Researcher: The target is a Yqey-like protein from Alphaproteobacteria.

Target sequence: MLREEINVRLKEALKAKESRRVSTLRLVLAAIKDREIKARGDGSQSVVTDDEILHLLETMVRQRDEAIILYEKGNRPELASQEKEEKKIIQEFMPQQLGDEDIESAVIDAISSIGATSLKDMGSVMAKLRENYSGQMDFSKAGQLAKDRLS

Starting binder: GYEEVMRLIERALAEIENPILKAIVEYPKFRFPQAVGLTAEGRRETQAIVEDLMRDDAEARARR

A model of the two together, with the target as the first chain:
């Protein structure tokens, strides 16, 4: 189902000549195919599930969040903006993300639940959030909120 | 191909002095094949970015 939706969106992007969207969706489809090839190699079923596709998408979003941080530190905001655009394209296929108030509440709850008091606890806080909100939360926003509270 | 991208990245890691630019170059190499490495378009874009960062670093060194 997700694979079919991504293929439909790629065709639409080709007709609309949206080159960044085309390249991003082609990369997503290539990642799905790469997973299928690896699945055949270990003797499992060749069909990638929607849940496995969502996991790939989450990984791709995290990769772009990390790139954005580095490009901004390197004074390359145009490259950061490119990554932000790709992130939004990928997120169109993911479940509805928590709104800003819900993200803030989740961060507060995670900090309280762990007993976090300083930036040394950032790793534990973020691990808890990823465990509980995988695919549902903008972890770049959550990280900034957690950092602000633990500083 | 992908091997050409990896060779360029290895050279950039050896030549770039700025630690932030070096971290950017490391970004696509081992952790993130889904980011750039699975399509020809992604590989070409990576090569262009890495070459541009190498030029930025070299220009900064020349000014010192």
């Amino acid at each position: 189902m997700l694979r079919e939706e991504i293929n439909v969106r790629l065709k639409e992007a080709l007709k609309a000549k949206e080159s960044r969207r085309v390249s991003t969706l082609r990369l997503v489809l290539a990642a799905i195919k790469d997973r299928e090839i690896k699945a055949r190699g270990d003797g499992s079923q060749s069909v990638v599930t929607d849940d496995e596709i969502l996991h790939l998408l989450e990984t791709m979003v995290r990769q772009r969040d990390e790139a954005i941080i580095l490009y901004e530190k390197g004074n390359r905001p145009e490259l950061a903006s490119q990554e932000k655009e790709e992130k939004k394209i990928i997120q169109e296929f993911m479940p509805q993300q928590l709104g800003d108030e819900d993200i803030e509440s989740a961060v507060i709850d995670a900090i309280s639940s762990i007993g976090a008091t300083s930036l040394k606890d950032m790793g534990s806080v973020m691990a808890k959030l990823r465990e509980n909100y995988s695919g549902q939360m903008d972890f770049s926003k959550a990280g900034q909120l957690a950092k602000d509270r633990l500083s | 191909g992908y091997e050409e991208v990896m060779r360029l990245i290895e050279r950039a890691l050896a030549e770039i002095e700025n630690p932030i630019l070096k971290a950017i170059v490391e970004y696509p190499k081992f952790r993130f094949p889904q980011a750039v490495g699975l399509t020809a378009e992604g590989r070409r874009e990576t090569q262009a970015i890495v070459e541009d960062l190498m030029r930025d670093d070299a220009e900064a060194r020349a000014r010192r």

Modeller: All structures and effects here are predictions, and none rests on measured binding.

Researcher: Binder E45 makes a salt bridge with target R20 and a hydrogen bond to Q82, but lies near the like-charged E86. What does E45M do?

Modeller: Predicted binding is weaker. Methionine finds no steady partner, and the binder's loop loses contacts with target L27, A30 and A31. Glutamate's polar links probably outweigh the repulsion.

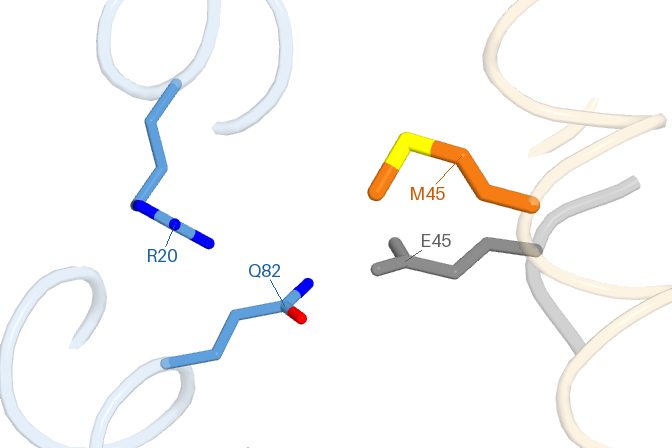
E45M beside target R20 and Q82, with the old side chain gray, the new one orange and target residues blue. The close-ups each come from a single predicted structure, whose polar contacts are dashed; the text goes by what most predictions agree on, which may be fewer bonds.

Researcher: Binder I49, in helix 3, rests against target L79. What about I49V?

Modeller: It is computed to be unfavorable. Valine still reaches L79 but, being one carbon smaller, probably covers it less fully.

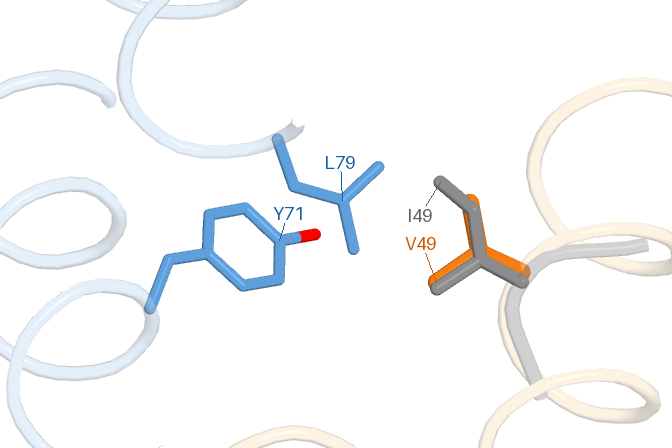
I49V with target Y71 and L79.

Researcher: Binder Q34, in helix 2, grazes target L27, A31 and M60. How does Q34I fare?

Modeller: Predicted binding weakens. Isoleucine only brushes target A30 and A31. Meanwhile binder E41 leaves target S23, and binder D52 nears the like-charged target E78, so the cost may be indirect.

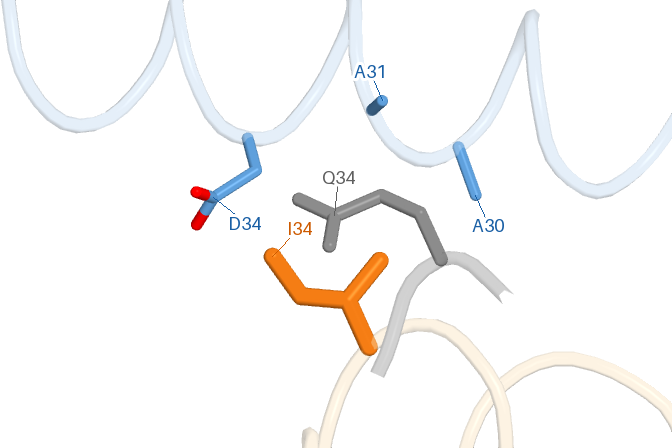
Q34I near target A30, A31 and D34, with the old binder overlaid on the new pose.

Researcher: And I24V+F32T? In helix 2, binder I24 lies against target L70 and Y71, while F32 has no stable contact.

Modeller: The pair is computed to be strongly unfavorable. Valine keeps both partners, threonine gains none, and binder L38 loses target D34. These contacts hardly explain so large a drop, and neither change is isolated.

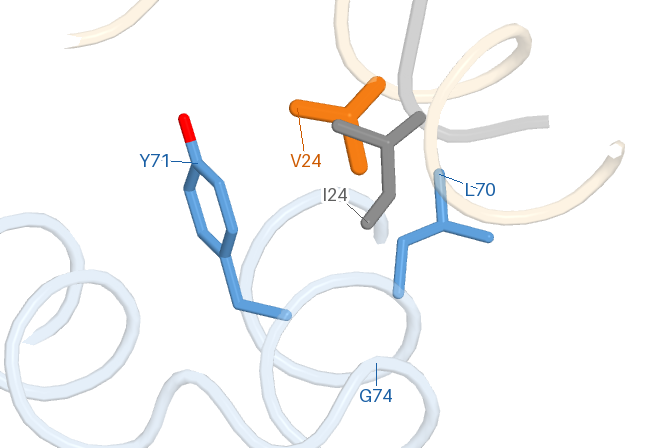
I24V with target L70, Y71 and G74.

Researcher: I20M+E45D alters binder I20, which leans on target K73, and the glutamate linked to target R20 and Q82. What follows?

Modeller: Predicted binding is far weaker, and the binder cannot be placed reliably. Aspartate may be too short for those links, though the methionine could also be responsible.

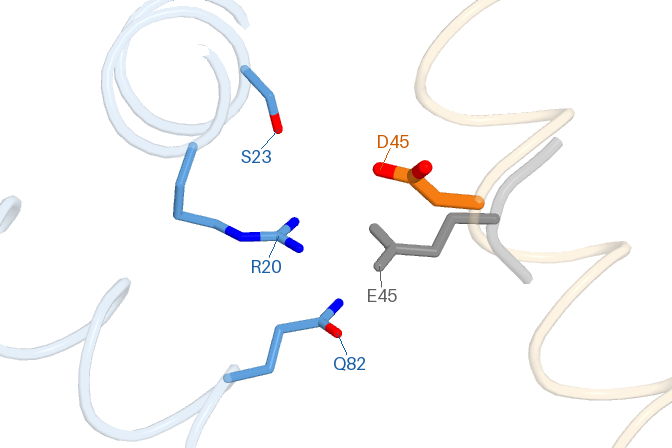
E45D with target R20, S23 and Q82.

Researcher: What about I24D, at the binder's contact with target L70 and Y71?

Modeller: It is computed to be highly unfavorable, leaving no dependable pose. Burying a charge against that hydrophobic patch is probably costly.

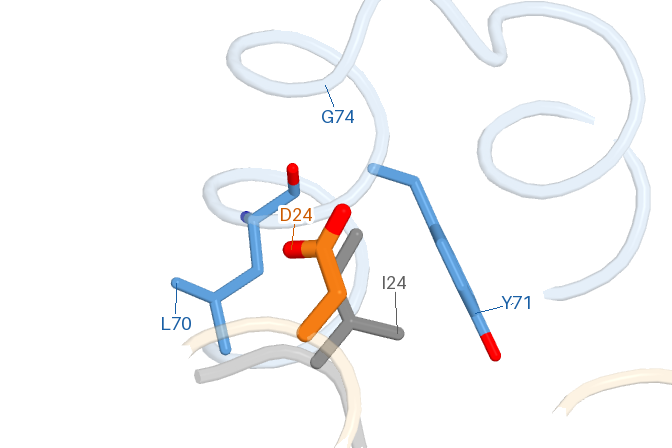
I24D overlaid on the earlier pose, with target L70, Y71 and G74.

Researcher: Binder R31 skims target Q63, and binder L53 skims target R76. What does R31H+L53F give?

Modeller: Weaker predicted binding, so the starting design remains the running best. Histidine has no steady contact, while phenylalanine settles against target Y71, R76 and L79. Losing arginine may outweigh that packing, or the ring may fit poorly.

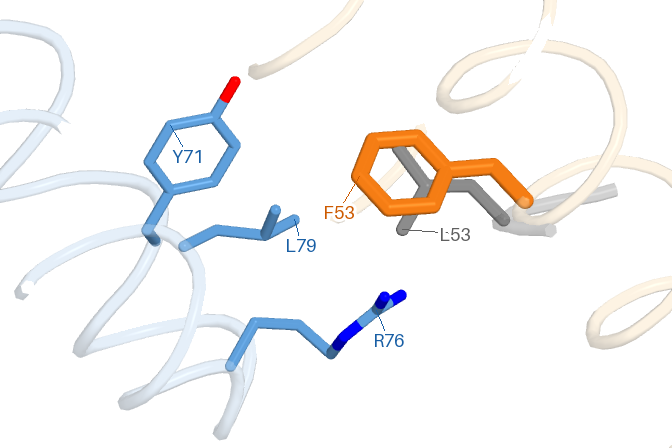
L53F with target Y71, R76 and L79.

Researcher: Binder P28 sits in helix 2 without a lasting target contact. What happens with P28L?

Modeller: Predicted binding is stronger, and this mutant becomes the running best. Leucine only grazes target Y71, but the pose shifts. Binder A23 meets target L70, and binder Y27 gains target Y71 and a hydrogen bond to E83, while binder L38 leaves target A30, A31 and D34. Proline disrupts helical hydrogen bonding, so replacing it may let the helix seat better.

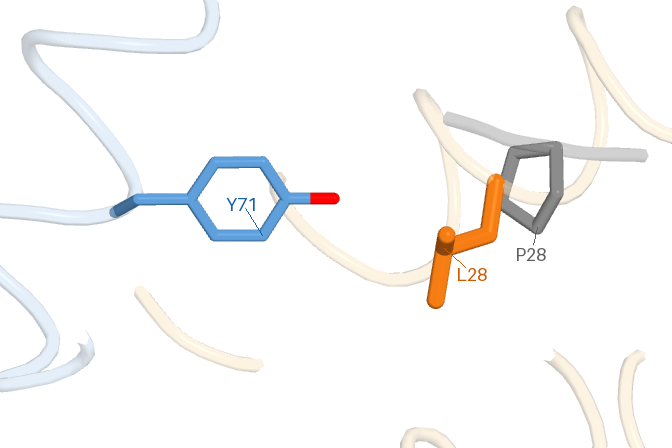
P28L near target Y71, with the old binder overlaid on the new pose.

Researcher: On that background, binder P33 has no steady partner and Q34 brushes target L27. What about P33L+Q34A?

Modeller: The pair is computed to be favorable, and both changes carry forward. Leucine makes no stable contact, alanine skims target L27 and A30, and binder L53 loosens from target R76. Both new residues suit a helix, so the benefit may lie in the binder's shape, though neither can be credited alone.

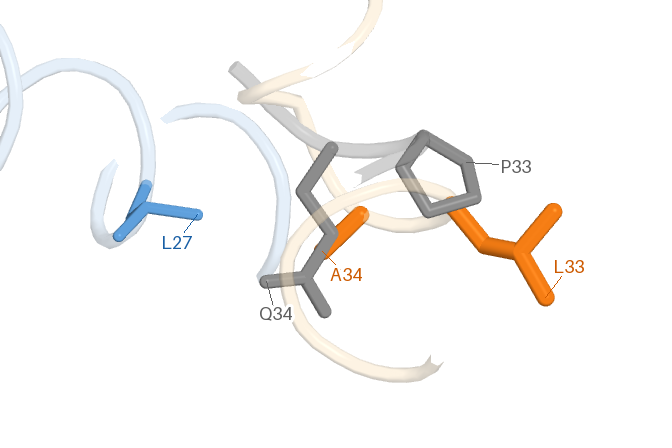
P33L+Q34A with target L27.

Researcher: Binder D52, in helix 3, now touches target R76 only lightly. How does D52W do?

Modeller: Predicted binding is much weaker. Tryptophan lands on target L70, Y71 and G74, and the pose moves, breaking the contacts of binder I20, A23 and I24 with target K73, L70 and Y71, respectively. The large ring seems to compete with helix 2 for that patch.

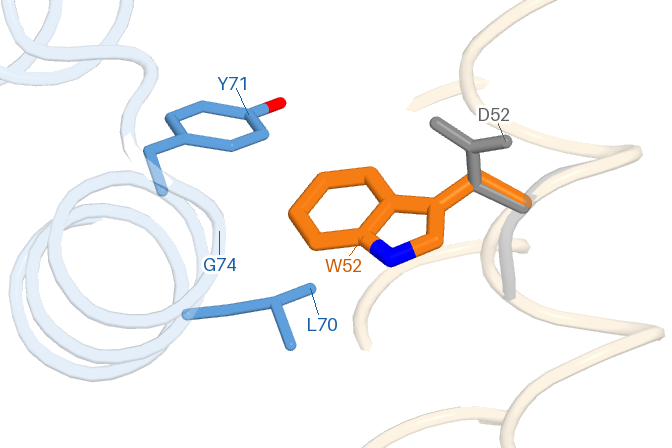
D52W near target L70, Y71 and G74, with the old binder overlaid on the new pose.

Researcher: And L53I, where the binder's leucine just reaches target R76?

Modeller: Predicted binding is about the same, so leucine stays. Isoleucine sits more closely against R76, apparently adding little.

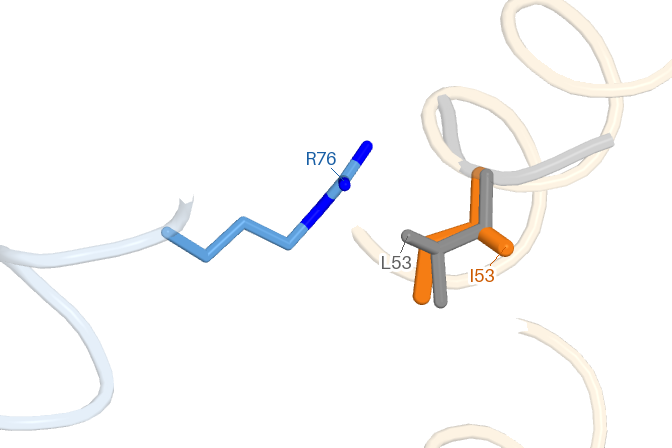
L53I with target R76.

Researcher: Binder A35, in the loop after helix 2, brushes target R26, L27 and A30. What does A35G do?

Modeller: It is computed to be favorable and joins the running best. Glycine keeps only a light touch on target L27, so contacts don't explain the gain. Its backbone freedom may ease the turn.

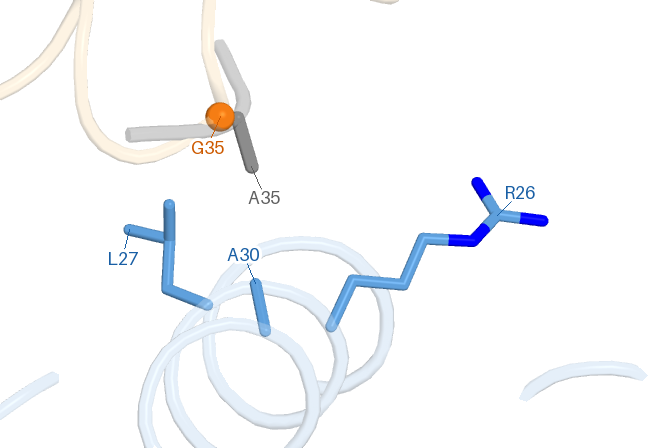
A35G with target R26, L27 and A30.

Researcher: Binder R31 now forms salt bridges with target E83 and E86, near the positive R20 and R64. Binder E45 just grazes target R20. What about R31K+E45K?

Modeller: The pair is computed to be roughly neutral and is not kept. Binder K31 retains both bridges, suggesting either positive side chain serves. Binder K45 has no steady partner, but in this pose the glutamate probably has little to lose.

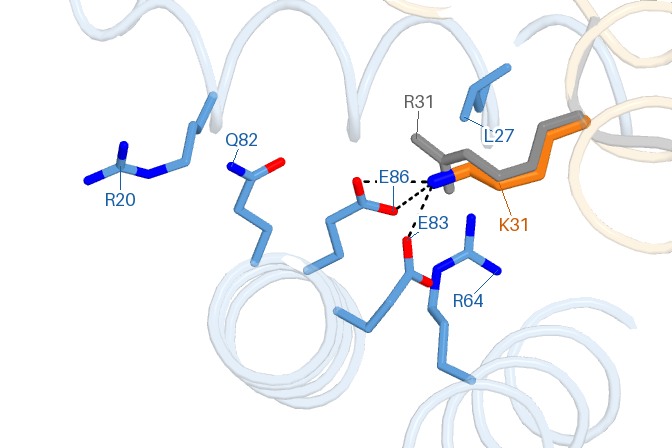
R31K with target R20, L27, R64, Q82, E83 and E86.

Researcher: Binder L28 skims target Y71, and binder A34 skims target L27 and A30. How does L28R+A34Y fare?

Modeller: This mutant has weaker predicted binding. Arginine hydrogen-bonds to target Y71 and pairs with E83, while tyrosine keeps alanine's faint contacts. The new bonds may not repay stripping water from arginine, or tyrosine may be too bulky.

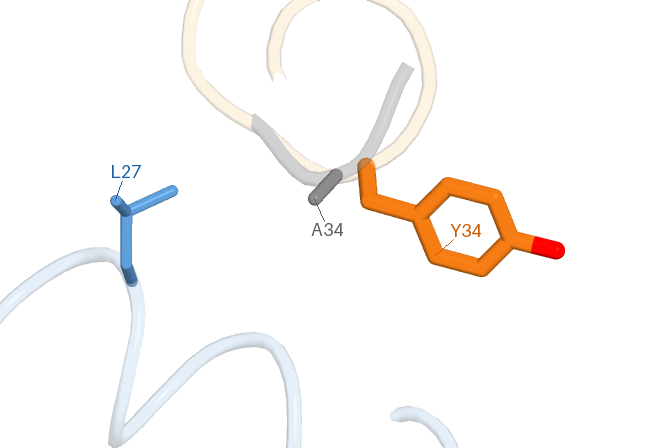
A34Y with target L27.

Researcher: Binder V36, in the loop, rests on target L27. And V36Y?

Modeller: Predicted binding hardly moves, and valine stays. Tyrosine instead meets target S23 and hydrogen-bonds to R20, while binder E45 bonds to target Q82. It looks like an even trade.

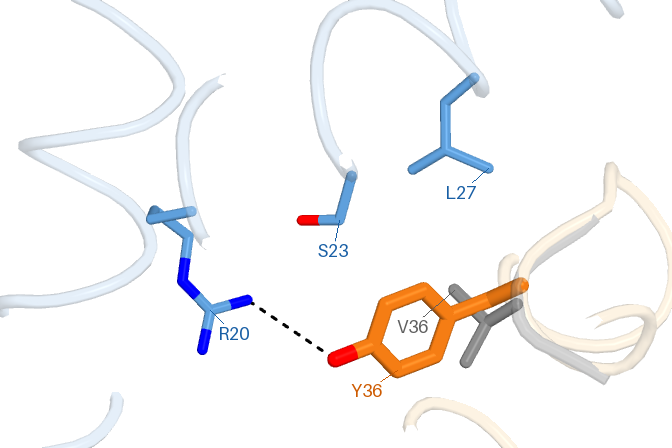
V36Y with target R20, S23 and L27.

Researcher: Binder G35 grazes target L27, and binder I49 lies against target L79. What does G35W+I49P give?

Modeller: Far weaker predicted binding, with no trustworthy placement. Proline may break helix 3, and tryptophan may hinder the turn, but their effects cannot be separated.

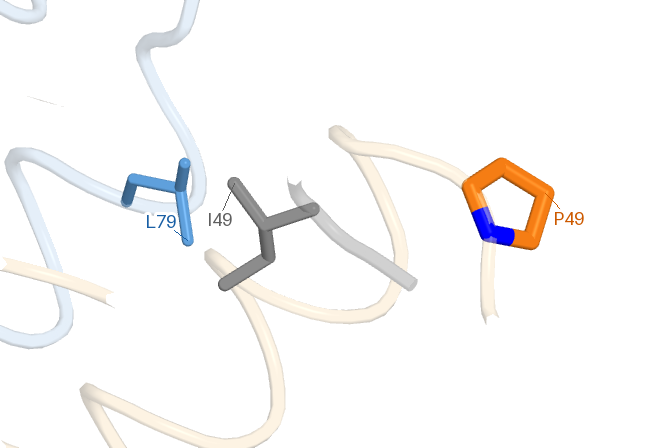
I49P overlaid on the earlier pose, with target L79.

Researcher: Binder Y27 nestles against target A67, Y71 and E83, hydrogen-bonding to the last. What about Y27H?

Modeller: The change is computed to be unfavorable. Histidine keeps the bond and the contacts with A67 and Y71, but loses the packing against E83. Tyrosine's larger ring probably fills the site better.

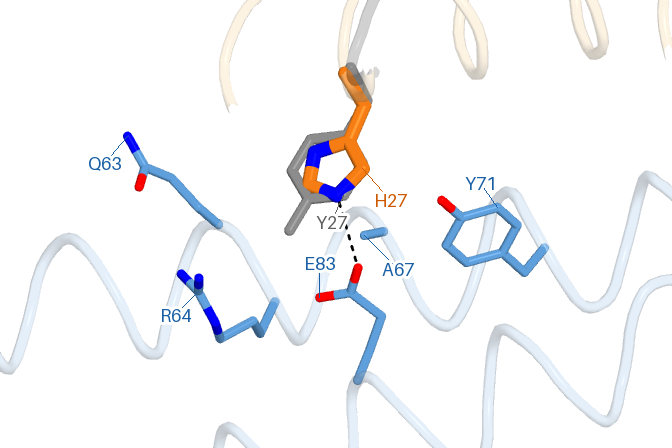
Y27H with target Q63, R64, A67, Y71 and E83.

Researcher: Binder I24 covers target L70 and Y71, and binder D56 forms a salt bridge with target R76. What does I24L+D56K do?

Modeller: It weakens predicted binding. Leucine keeps both partners, but binder Y27 loses target Y71, and lysine lies against R76 without a salt bridge. Either the altered shape or the reversed charge could be the cause.

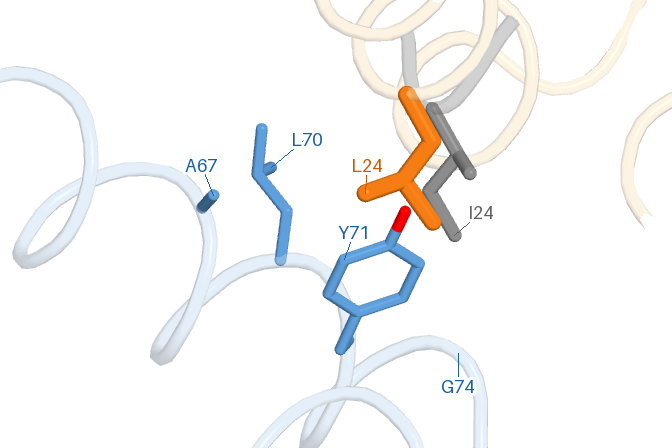
I24L with target A67, L70, Y71 and G74.

Researcher: And I24N, at that same contact with target L70 and Y71?

Modeller: Predicted binding is far weaker, and no reliable pose emerges. Asparagine is neutral yet fares like aspartate, suggesting that this position needs a hydrophobic side chain.

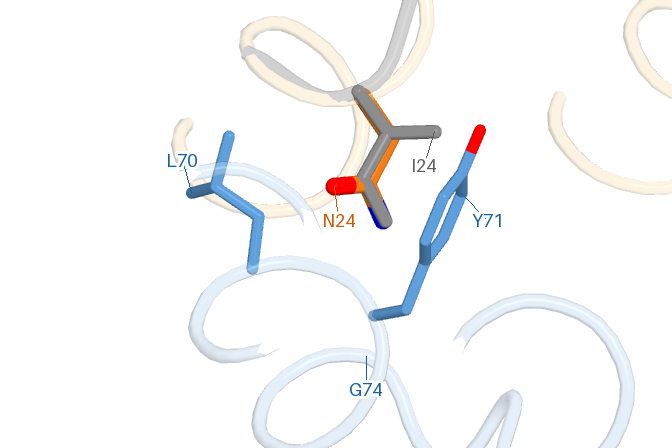
I24N overlaid on the earlier pose, with target L70, Y71 and G74.

Researcher: Which design is best overall?

Modeller: P28L+P33L+Q34A+A35G, which has a confidently modelled interface and far stronger predicted binding than the start.

Final binder: GYEEVMRLIERALAEIENPILKAIVEYLKFRFLAGVGLTAEGRRETQAIVEDLMRDDAEARARR

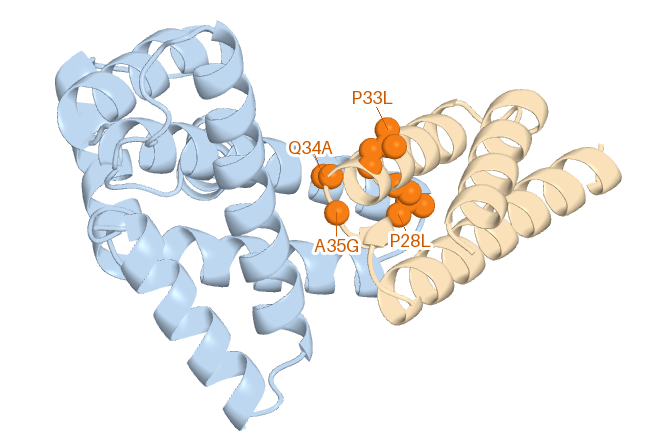
The final complex, with the target pale blue, the binder pale orange and side chains that differ from the start as orange spheres.

Researcher: What does this target want from a binder?

Modeller: The predictions favor hydrophobic coverage of target A67, L70, Y71 and L79. Binder A23, I24, Y27 and I49 supply it, with isoleucine preferred at 24 and 49, and a tyrosine at 27 that also bonds to target E83. Binder I20, F30 and V36 extend the packing to target K73, Q63 and L27, respectively.

Around that core, the favored design matches charges, with a positive residue at binder 31 facing target E83 and E86, and aspartates at binder 52 and 56 facing target R76. The computed gains come from positions that scarcely touch the target, apparently by freeing helix 2 of prolines and following it with glycine.

The predictions argue against polar residues at binder 24, smaller side chains at 27 or 49, and a bulky ring at 52 that displaces the existing packing.